How does a protein get a grip on a surface where charged, polar and oily groups lie side by side? Each polar group it covers gives up water and needs a new partner, while each nonpolar patch calls for a matching shape. This is the problem facing a nanobody directed at a DUF4222 domain-containing protein from Enterobacteriaceae. All structures and binding effects described here are computed, and only experiments could confirm them.

Target sequence: MFSLVQRGQLYADDNGWPVIIYDCDARRVVCRRENGRLRPVSIGEFNGRFERLEHDEYRQIKAEMAQEENIKNLRALRGRSG

Starting nanobody: EVQLVESGGGVVQPGRSLRLSCAASGFTLSLYGMHWVRQAPGKGLEWIGNIKLGGSTNYNPSLKSLVTISRDDSTNTLYLQMNSLRAEDTAIYYCARRGRSDSDSDDYSYFDYWGKGTLVTVSS

The predicted pose of the binder on its target:
């Protein structure tokens, strides 16, 4: 099934980071990273390197990121192992 | 807490195959870029390949006919299948999780968690 890339869709880049489709045309896809930066990606690179994210996958990624930050903060308060 | 534990290394004869495992805990393996790297005696780190969210894989061109990366989501385990092993494949093999970074770089300098490594020795 051919799927059309559309503004607002969620994808994971090469590093597994969520990105949002900011703009697209016949030559390139512009992705917005979580840090706010825009990255134009050729259609070939996009099709070969990026994976569509489902809403549940995005939520799980965000939950895991938050949990890891909480653990880091707790370790900083307790003087860290080692 | 995030942990990565490699296993399956050992002494194997040339021409044989070997499958290494990397047991992950503290995170959902399938939601991260996961990589295999190795370090032969007297050499630097050599990237073997990765598996991305969604299951697609990329390999070091010099190794791609000899290796396959896979994962089992139900056991949260990453695998490296190596075929037709040669003496030059003797190395410590590590699995690594790609860290979260604002960098636009694709290099492998930022892995936030590493396993302890598992030694593979290819010898007759």
């Amino acid at each position: 099934m051919f799927s059309l890339v559309q503004r607002g869709q969620l994808y994971a880049d090469d590093n597994g980071w969520p990105v949002i489709i900011y703009d697209c045309d016949a030559r390139r896809v512009v992705c917005r990273r979580e840090n706010g930066r825009l990255r134009p990606v050729s259609i070939g690179e996009f099709n070969g390197r990026f994976e569509r994210l489902e809403h549940d996958e995005y939520r799980q990624i965000k939950a895991e990121m938050a949990q890891e930050e909480n653990i880091k903060n707790l370790r900083a308060l307790r003087g860290r192992s080692g | 807490e995030v942990q990565l534990v490699e296993s399956g290394g050992g002494v194997v004869q040339p021409g044989r195959s070997l499958r290494l495992s990397c047991a992950a805990s503290g995170f959902t393996l399938s939601l991260y870029g996961m990589h295999w790297v190795r370090q032969a005696p007297g050499k630097g780190l050599e990237w073997i390949g990765n598996i991305k969210l969604g299951g697609s894989t990329n390999y070091n061109p010099s190794l791609k006919s000899l290796v396959t990366i896979s994962r089992d989501d139900s056991t949260n385990t990453l695998y490296l299948q190596m075929n037709s092993l040669r003496a030059e494949d003797t190395a410590i093999y590590y699995c690594a999780r790609r860290g979260r970074s604002d960098s636009d770089s694709d290099d492998y300098s930022y892995f936030d968690y590493w396993g302890k490594g598992t030694l593979v020795t290819v010898s007759s």

Residues are numbered sequentially along each chain, without an antibody numbering scheme. Every step modifies the current lead, the best design so far. At the outset this is the starting nanobody, which cannot be placed reliably on the target.

## Step 1: An aromatic ring in CDR3

What happens when p.Arg100Tyr replaces a positive charge with an aromatic ring in CDR3, the nanobody's third binding loop?

Predicted affinity decreases, and the mutation is dropped. Tyrosine offers a flat packing surface where arginine offers reach and charge, but neither version has a dependable binding geometry to explain the difference.

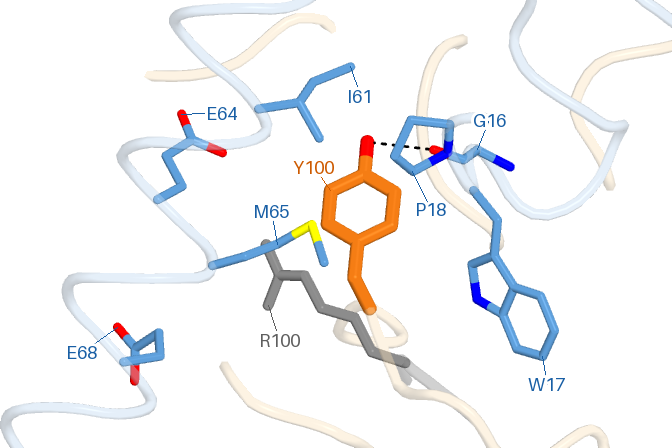
The p.Arg100Tyr site, with the old side chain in gray, the new one in orange and target residues, including Trp17, Pro18 and Met65, in blue. The close-ups each come from a single predicted structure, whose polar contacts are dashed; only those that persist from model to model count as bonds in the text.

## Step 2: An isomer in CDR1

Can a mutation as modest as p.Leu31Ile in CDR1 matter?

It is predicted to impair binding, so leucine stays. Isoleucine has the same atoms but branches nearer the backbone. Shape may therefore matter here, although no reliable contacts support that inference.

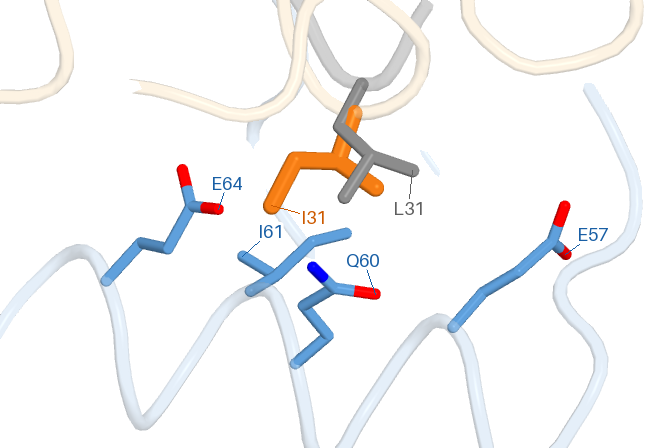
Mutation p.Leu31Ile with target Glu57, Gln60, Ile61 and Glu64.

## Step 3: Charge at position 98

What does reversing a CDR3 charge with p.Arg98Asp do?

Predicted binding is weaker, and arginine is retained. An added carboxylate might be unwelcome near the target's many acidic groups, but with the complex unresolved this is conjecture.

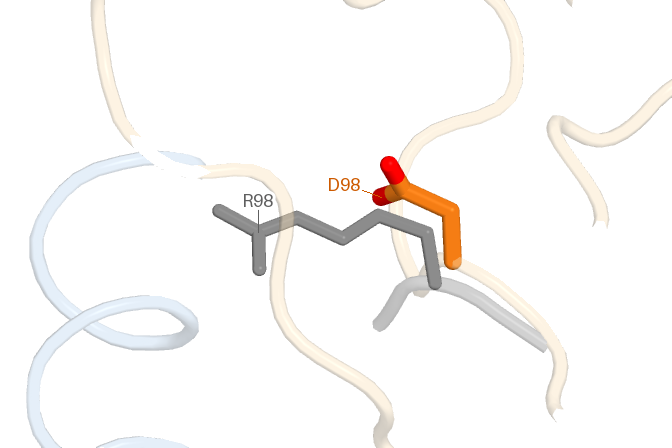
Mutation p.Arg98Asp, with the old binder overlaid on the new pose and no target residue close enough to draw.

## Step 4: Bulk at position 101

Suppose a small CDR3 hydroxyl residue becomes a large one: how does p.Ser101Tyr fare?

Predicted affinity stays about level, and the current lead stands. Despite the added aromatic surface, the nanobody's placement remains uncertain.

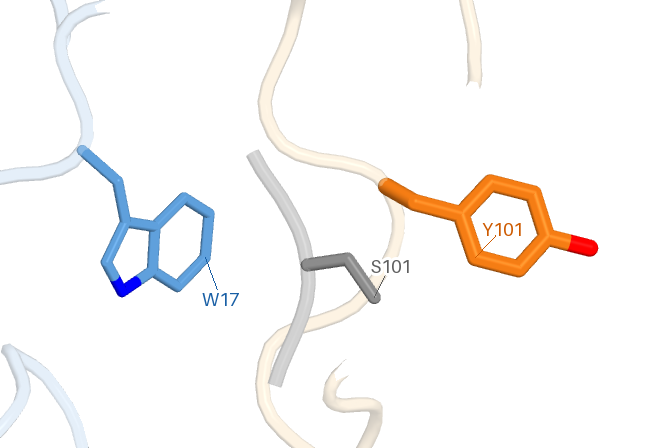
Mutation p.Ser101Tyr beside target Trp17.

## Step 5: A methyl group at position 101

And what of p.Ser101Thr, which adds just a methyl group at the same position?

It is predicted to be harmless, but brings no gain and is not kept. With no trustworthy interface, we can say only that neither larger side chain makes much difference.

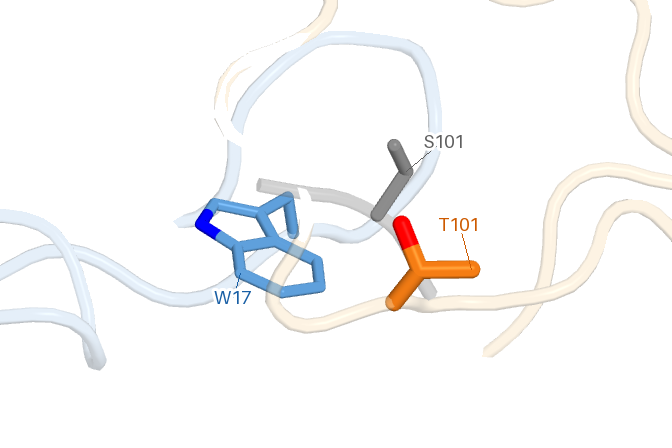
Mutation p.Ser101Thr beside target Trp17.

## Step 6: Histidine at position 100

How does CDR3 respond to the compact ring of p.Arg100His?

The mutation is predicted to be harmful and is set aside. Histidine is shorter than arginine and mostly neutral, but the binding geometry is too uncertain to tell which property matters.

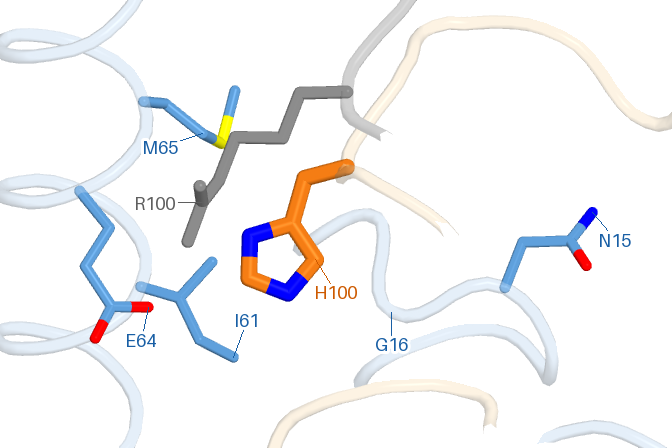
Mutation p.Arg100His with target Asn15, Ile61, Glu64 and Met65, the old binder overlaid on the new pose.

## Step 7: Tyrosine at position 98

What if CDR3 takes a neutral aromatic residue through p.Arg98Tyr?

Predicted binding is essentially unchanged, so the current lead remains. Set beside the aspartate result, this suggests that losing the positive charge is easier to tolerate than reversing it, although size also differs and the interface is still undefined.

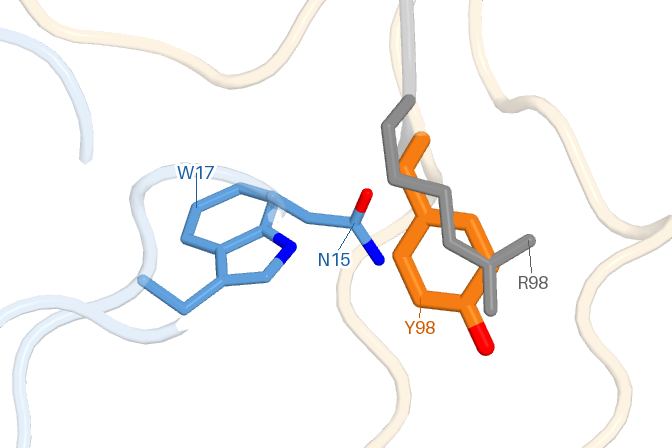
Mutation p.Arg98Tyr with target Asn15 and Trp17.

## Step 8: The base of CDR3

What follows when p.Arg97Asn puts a short amide at the start of CDR3?

Predicted affinity decreases, and Arg97 stays. Asparagine can form hydrogen bonds but no salt bridge, a possible cost that these uncertain structures cannot establish.

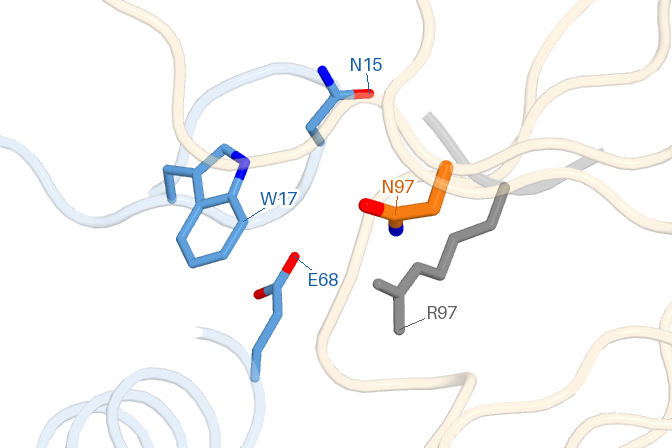
Mutation p.Arg97Asn with target Asn15, Trp17 and Glu68.

## Step 9: An indole in CDR2

How does the much larger side chain of p.Leu53Trp affect CDR2?

It is predicted to impair binding and is discarded. A rigid indole needs more room than leucine, but without a settled orientation on the target we cannot identify a clash.

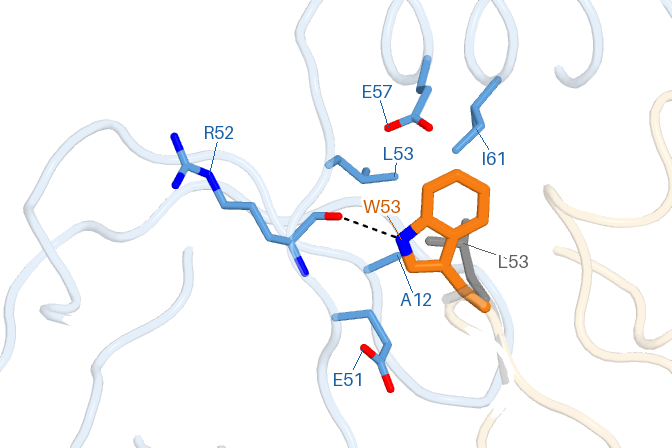
Mutation p.Leu53Trp with target Ala12, Glu51, Glu57 and Ile61.

## Step 10: Two loops together

What happens when p.Gly54Arg in CDR2 accompanies p.Arg100Tyr in CDR3?

Together they are predicted to improve binding, and both enter the current lead. A well-defined complex now emerges. Binder Arg54 forms a salt bridge with target Glu57, hydrogen bonds to the backbone of target Arg52, and rests against target Glu51, which it also hydrogen bonds through its own backbone. Binder Tyr100 lies against target Trp17, Pro18 and Met65.

A cation thus meets an acidic patch while a ring meets a nonpolar one. Tyrosine alone is unfavorable in step 1, so Arg54 makes the difference when Tyr100 is present. Whether it would suffice by itself is untested.

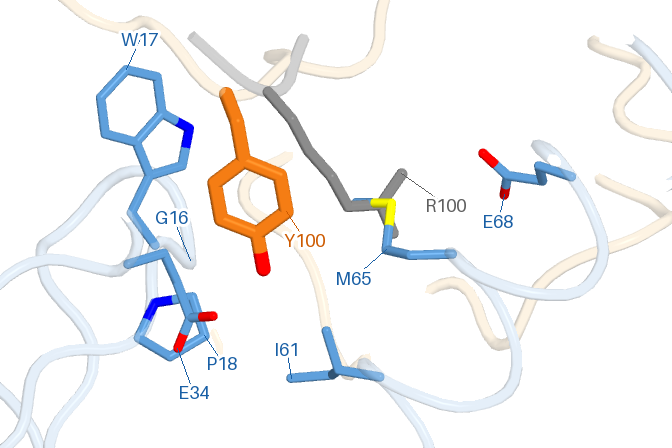
The p.Arg100Tyr mutation with target Trp17, Pro18, Ile61 and Met65.

## Step 11: Methionine at position 32

What comes of trading a CDR1 ring for a flexible chain with p.Tyr32Met?

Predicted affinity hardly moves, and the mutation is not adopted. Binder Tyr32 contacts target Ile61 and Glu64, hydrogen bonding to the latter, whereas methionine only grazes target Asn15, Gly16 and Trp17.

Elsewhere, binder Tyr100 and Tyr113 gain contacts with target Glu68, while Tyr100 leaves target Pro18 and binder Asn50 and Asp102 lose hydrogen bonds. The gains and losses may roughly cancel.

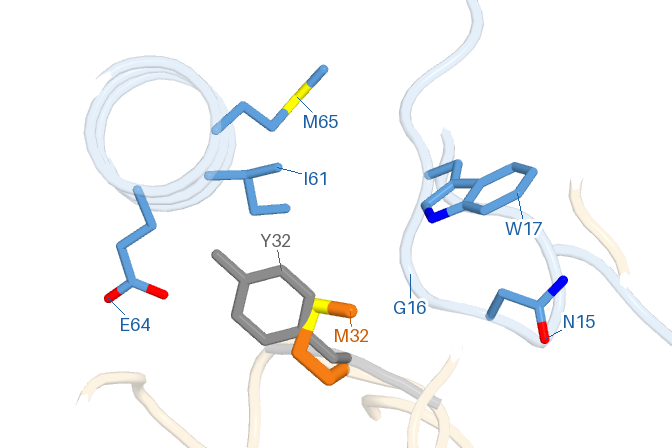
Mutation p.Tyr32Met with target Asn15, Trp17, Ile61 and Glu64.

## Step 12: Arginine at position 32

And if the same position takes a positive charge, through p.Tyr32Arg?

Predicted binding is stronger, and this becomes the current lead. The contacts do not explain why. Arginine gives up tyrosine's interactions and only brushes target Asn15, Gly16 and Glu68, while CDR2 loses some contacts with target Asp14 and Glu51. Longer-range attraction to the target's acidic helix, which neutral methionine cannot supply, is one plausible reason.

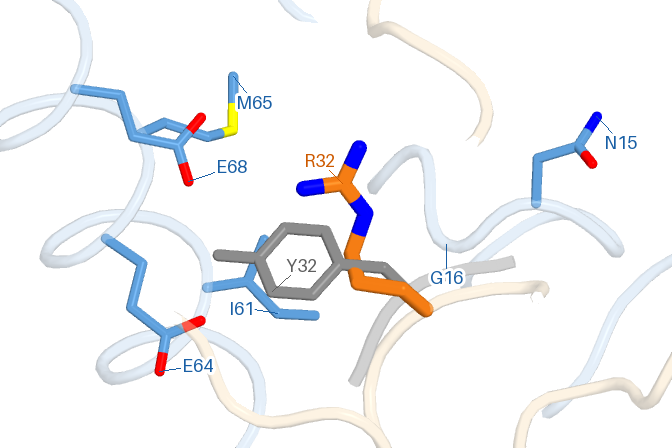
Mutation p.Tyr32Arg with target Asn15, Gly16, Glu64 and Glu68.

## Step 13: An acid at position 101

Does a negative charge in CDR3, from p.Ser101Asp, change matters?

It leaves predicted binding about the same, and serine stays. Serine sits against target Trp17, while aspartate makes only glancing contact with target Arg33. Opposite charges are near each other, but no salt bridge forms.

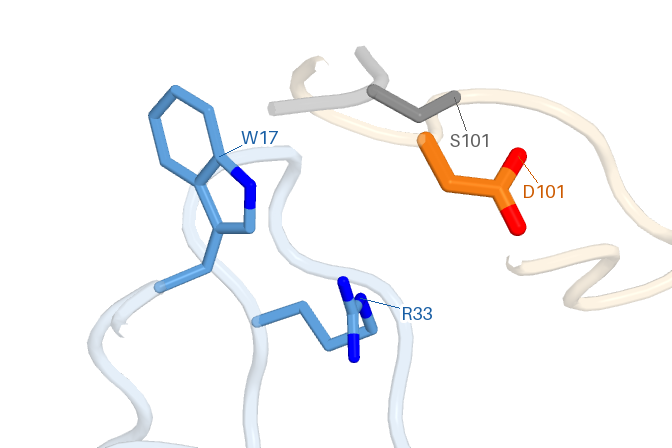
Mutation p.Ser101Asp with target Trp17 and Arg33.

## Step 14: Glycine at position 31

What does CDR1 make of p.Leu31Gly, which removes a side chain and frees the backbone?

Predicted affinity decreases sharply, so leucine is kept. Binder Leu31 nestles against Glu57, Gln60 and Ile61 on the target helix, whereas glycine scarcely reaches target Gly16 and Ile61. Lost packing and a looser loop probably outweigh the new interactions, which include a salt bridge from binder Arg32 to target Glu64.

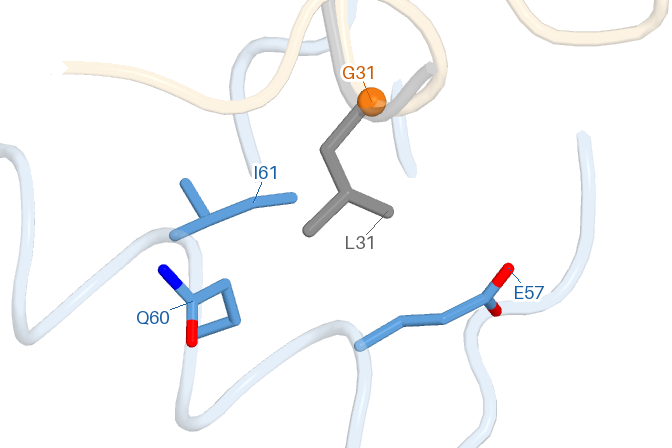
Mutation p.Leu31Gly with target Glu57, Gln60 and Ile61.

## Step 15: Reach at position 103

What is the effect of lengthening a polar CDR3 side chain with p.Ser103Gln?

The mutation is predicted to be neutral and is not carried forward. Serine skims target Arg33 and Asn35, and glutamine is just as loosely associated with target Arg37. This position seems to lie at the rim, where water can satisfy either side chain.

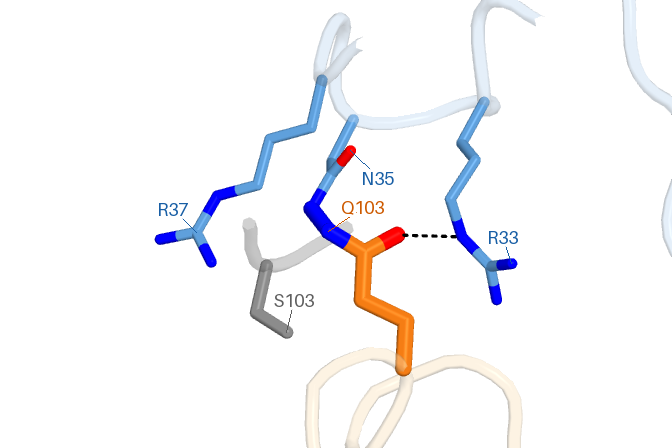
Mutation p.Ser103Gln with target Arg33, Asn35 and Arg37, the old binder overlaid on the new pose.

## Step 16: Hydroxyl or methyl at position 28

Threonine and valine have nearly the same shape, so what should we expect from p.Thr28Val in CDR1?

Predicted binding is far weaker, and threonine stays. Binder Thr28 hydrogen bonds to target Glu64 through both backbone and hydroxyl. Valine keeps the backbone bond and leans on target Gln60, but has no hydroxyl to offer the carboxylate.

Binder Glu1 also loses its salt bridge to target Arg75, and binder Val2 its contact with target Glu68, so the cost may extend beyond the missing hydrogen bond.

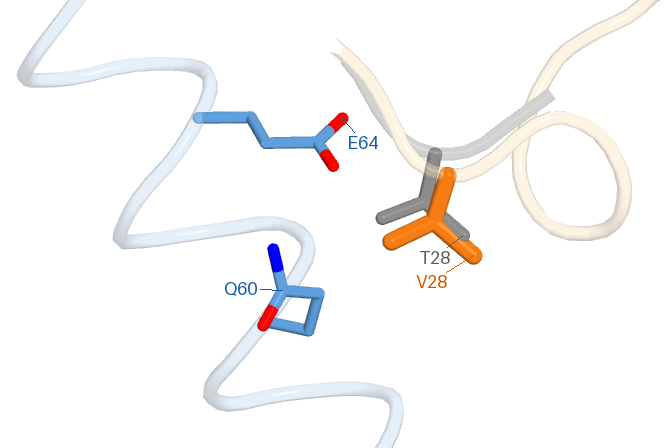
Mutation p.Thr28Val with target Gln60 and Glu64.

## Step 17: Neighboring charges in CDR1

What if p.Arg32Glu and p.Gly33Arg shift the positive charge along by one residue and put an acid in its place?

The pair is predicted to impair binding severely and is rejected. In the current lead, Gly33 makes a backbone-to-backbone hydrogen bond with target Asn15, but the variant no longer has a reliable placement. Arginine may crowd that close approach, and glutamate may repel target Glu68. Their effects cannot be separated here.

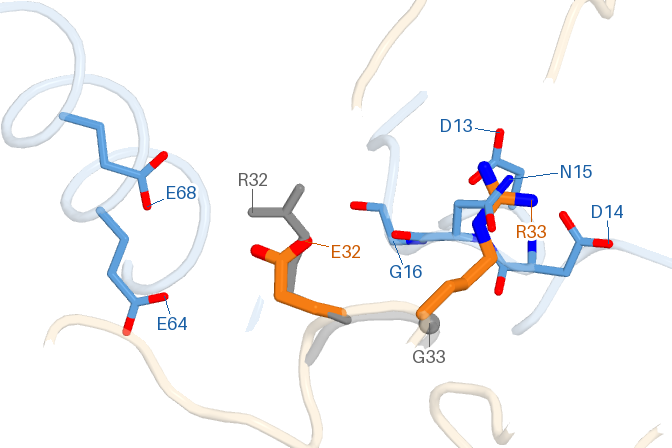
Mutations p.Arg32Glu and p.Gly33Arg overlaid on the earlier design's pose, with target Asp14, Asn15, Glu64 and Glu68.

## Step 18: Acids in CDR1 and CDR2

How does p.Arg32Glu fare when paired instead with p.Leu53Asp?

Predicted affinity decreases greatly, and neither mutation is kept. Binder Arg32 and Leu53 touch the target only lightly, the leucine at target Ala12, Gly16 and Leu53, yet replacing both leaves the complex ill-defined. Charge repulsion or a carboxylate in nonpolar surroundings could be responsible. The glutamate shared with step 17 is suspect, but is never tested alone.

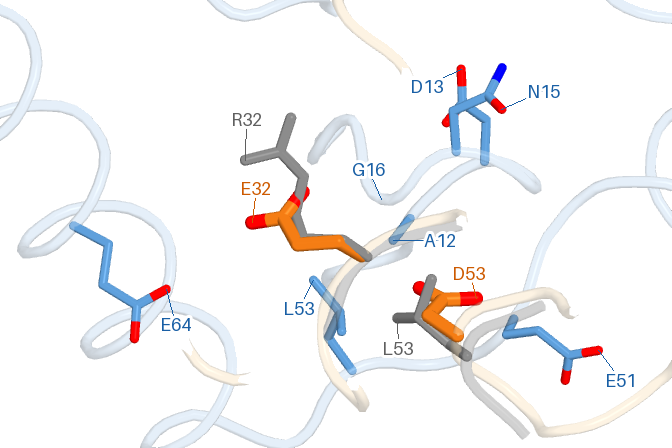
Mutations p.Arg32Glu and p.Leu53Asp overlaid on the earlier design's pose, with target Ala12, Asn15, Glu51 and Glu64.

## Step 19: Lysine at position 99

What happens when p.Gly99Lys gives a flexible CDR3 position a long, positive side chain?

Predicted affinity increases greatly, and the mutation joins the current lead. Glycine merely grazes target Trp17, whereas Lys99 hydrogen bonds to target Asn15 through its backbone. Binder Arg32 gains a hydrogen bond to the Asn15 backbone, binder Leu53 settles against target Gly16, and binder Arg54 regains its backbone bond to target Glu51, although binder His35 loses its bond to Asn15.

The lysine forms no salt bridge. It may act by restricting the loop's shape or by adding general attraction to an acidic surface.

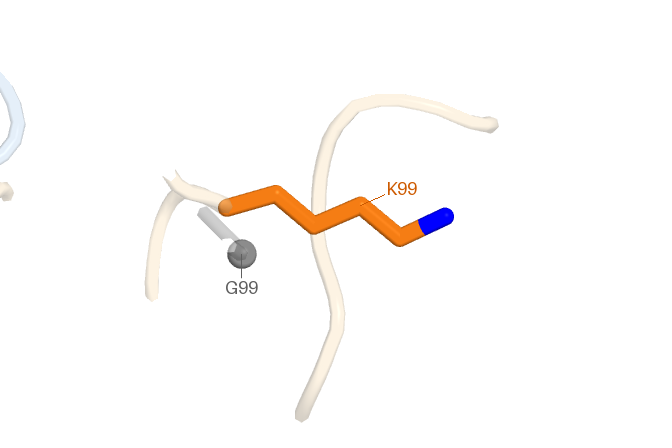
Mutation p.Gly99Lys, with no target residue close enough to draw.

## The resulting design

The best design overall carries p.Tyr32Arg, p.Gly54Arg, p.Gly99Lys and p.Arg100Tyr. Its predicted binding is far stronger than that of the starting nanobody, and its interface is modelled with confidence.

Final sequence: EVQLVESGGGVVQPGRSLRLSCAASGFTLSLRGMHWVRQAPGKGLEWIGNIKLRGSTNYNPSLKSLVTISRDDSTNTLYLQMNSLRAEDTAIYYCARRKYSDSDSDDYSYFDYWGKGTLVTVSS

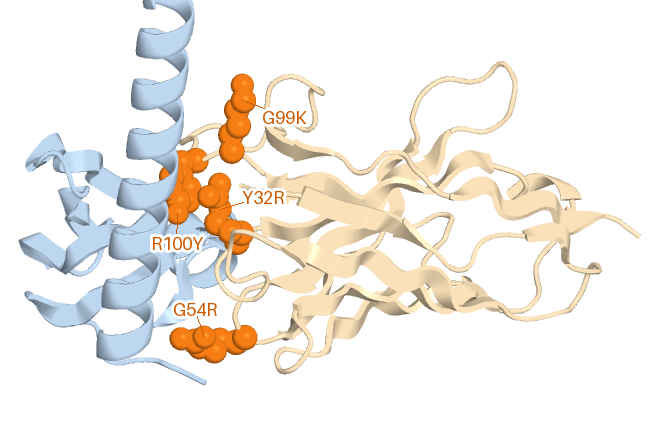
The whole final complex, with the target in pale blue, the binder in pale orange and side chains that differ from the start as orange spheres.

## What does this target want from a binder?

The predictions favor positive side chains facing the target's acids: binder Arg54 pairs with Glu57, Lys52 with Asp14, and Arg97 with Glu68. The match is local, since binder Asp102 pairs with target Arg33 and Arg39. They also favor hydrogen bonds around target Asn15, supplied by binder Arg32 and the backbones of Gly33, Lys99 and Ser101.

Along the target helix, the preferred binder residues are a hydroxyl-bearing threonine at 28 for Glu64 and a leucine at 31 for packing. An aromatic ring at 100, in company with Arg54, covers target Trp17 and Met65. Binder positions 101 and 103 tolerate the substitutions tried.

The predictions argue against removing the hydroxyl at 28, removing or rebranching the side chain at 31, and combining an acid at 32 with arginine at 33 or another acid at 53. On the less certain evidence of the starting design, they also disfavor tryptophan at 53, asparagine at 97 and aspartate at 98.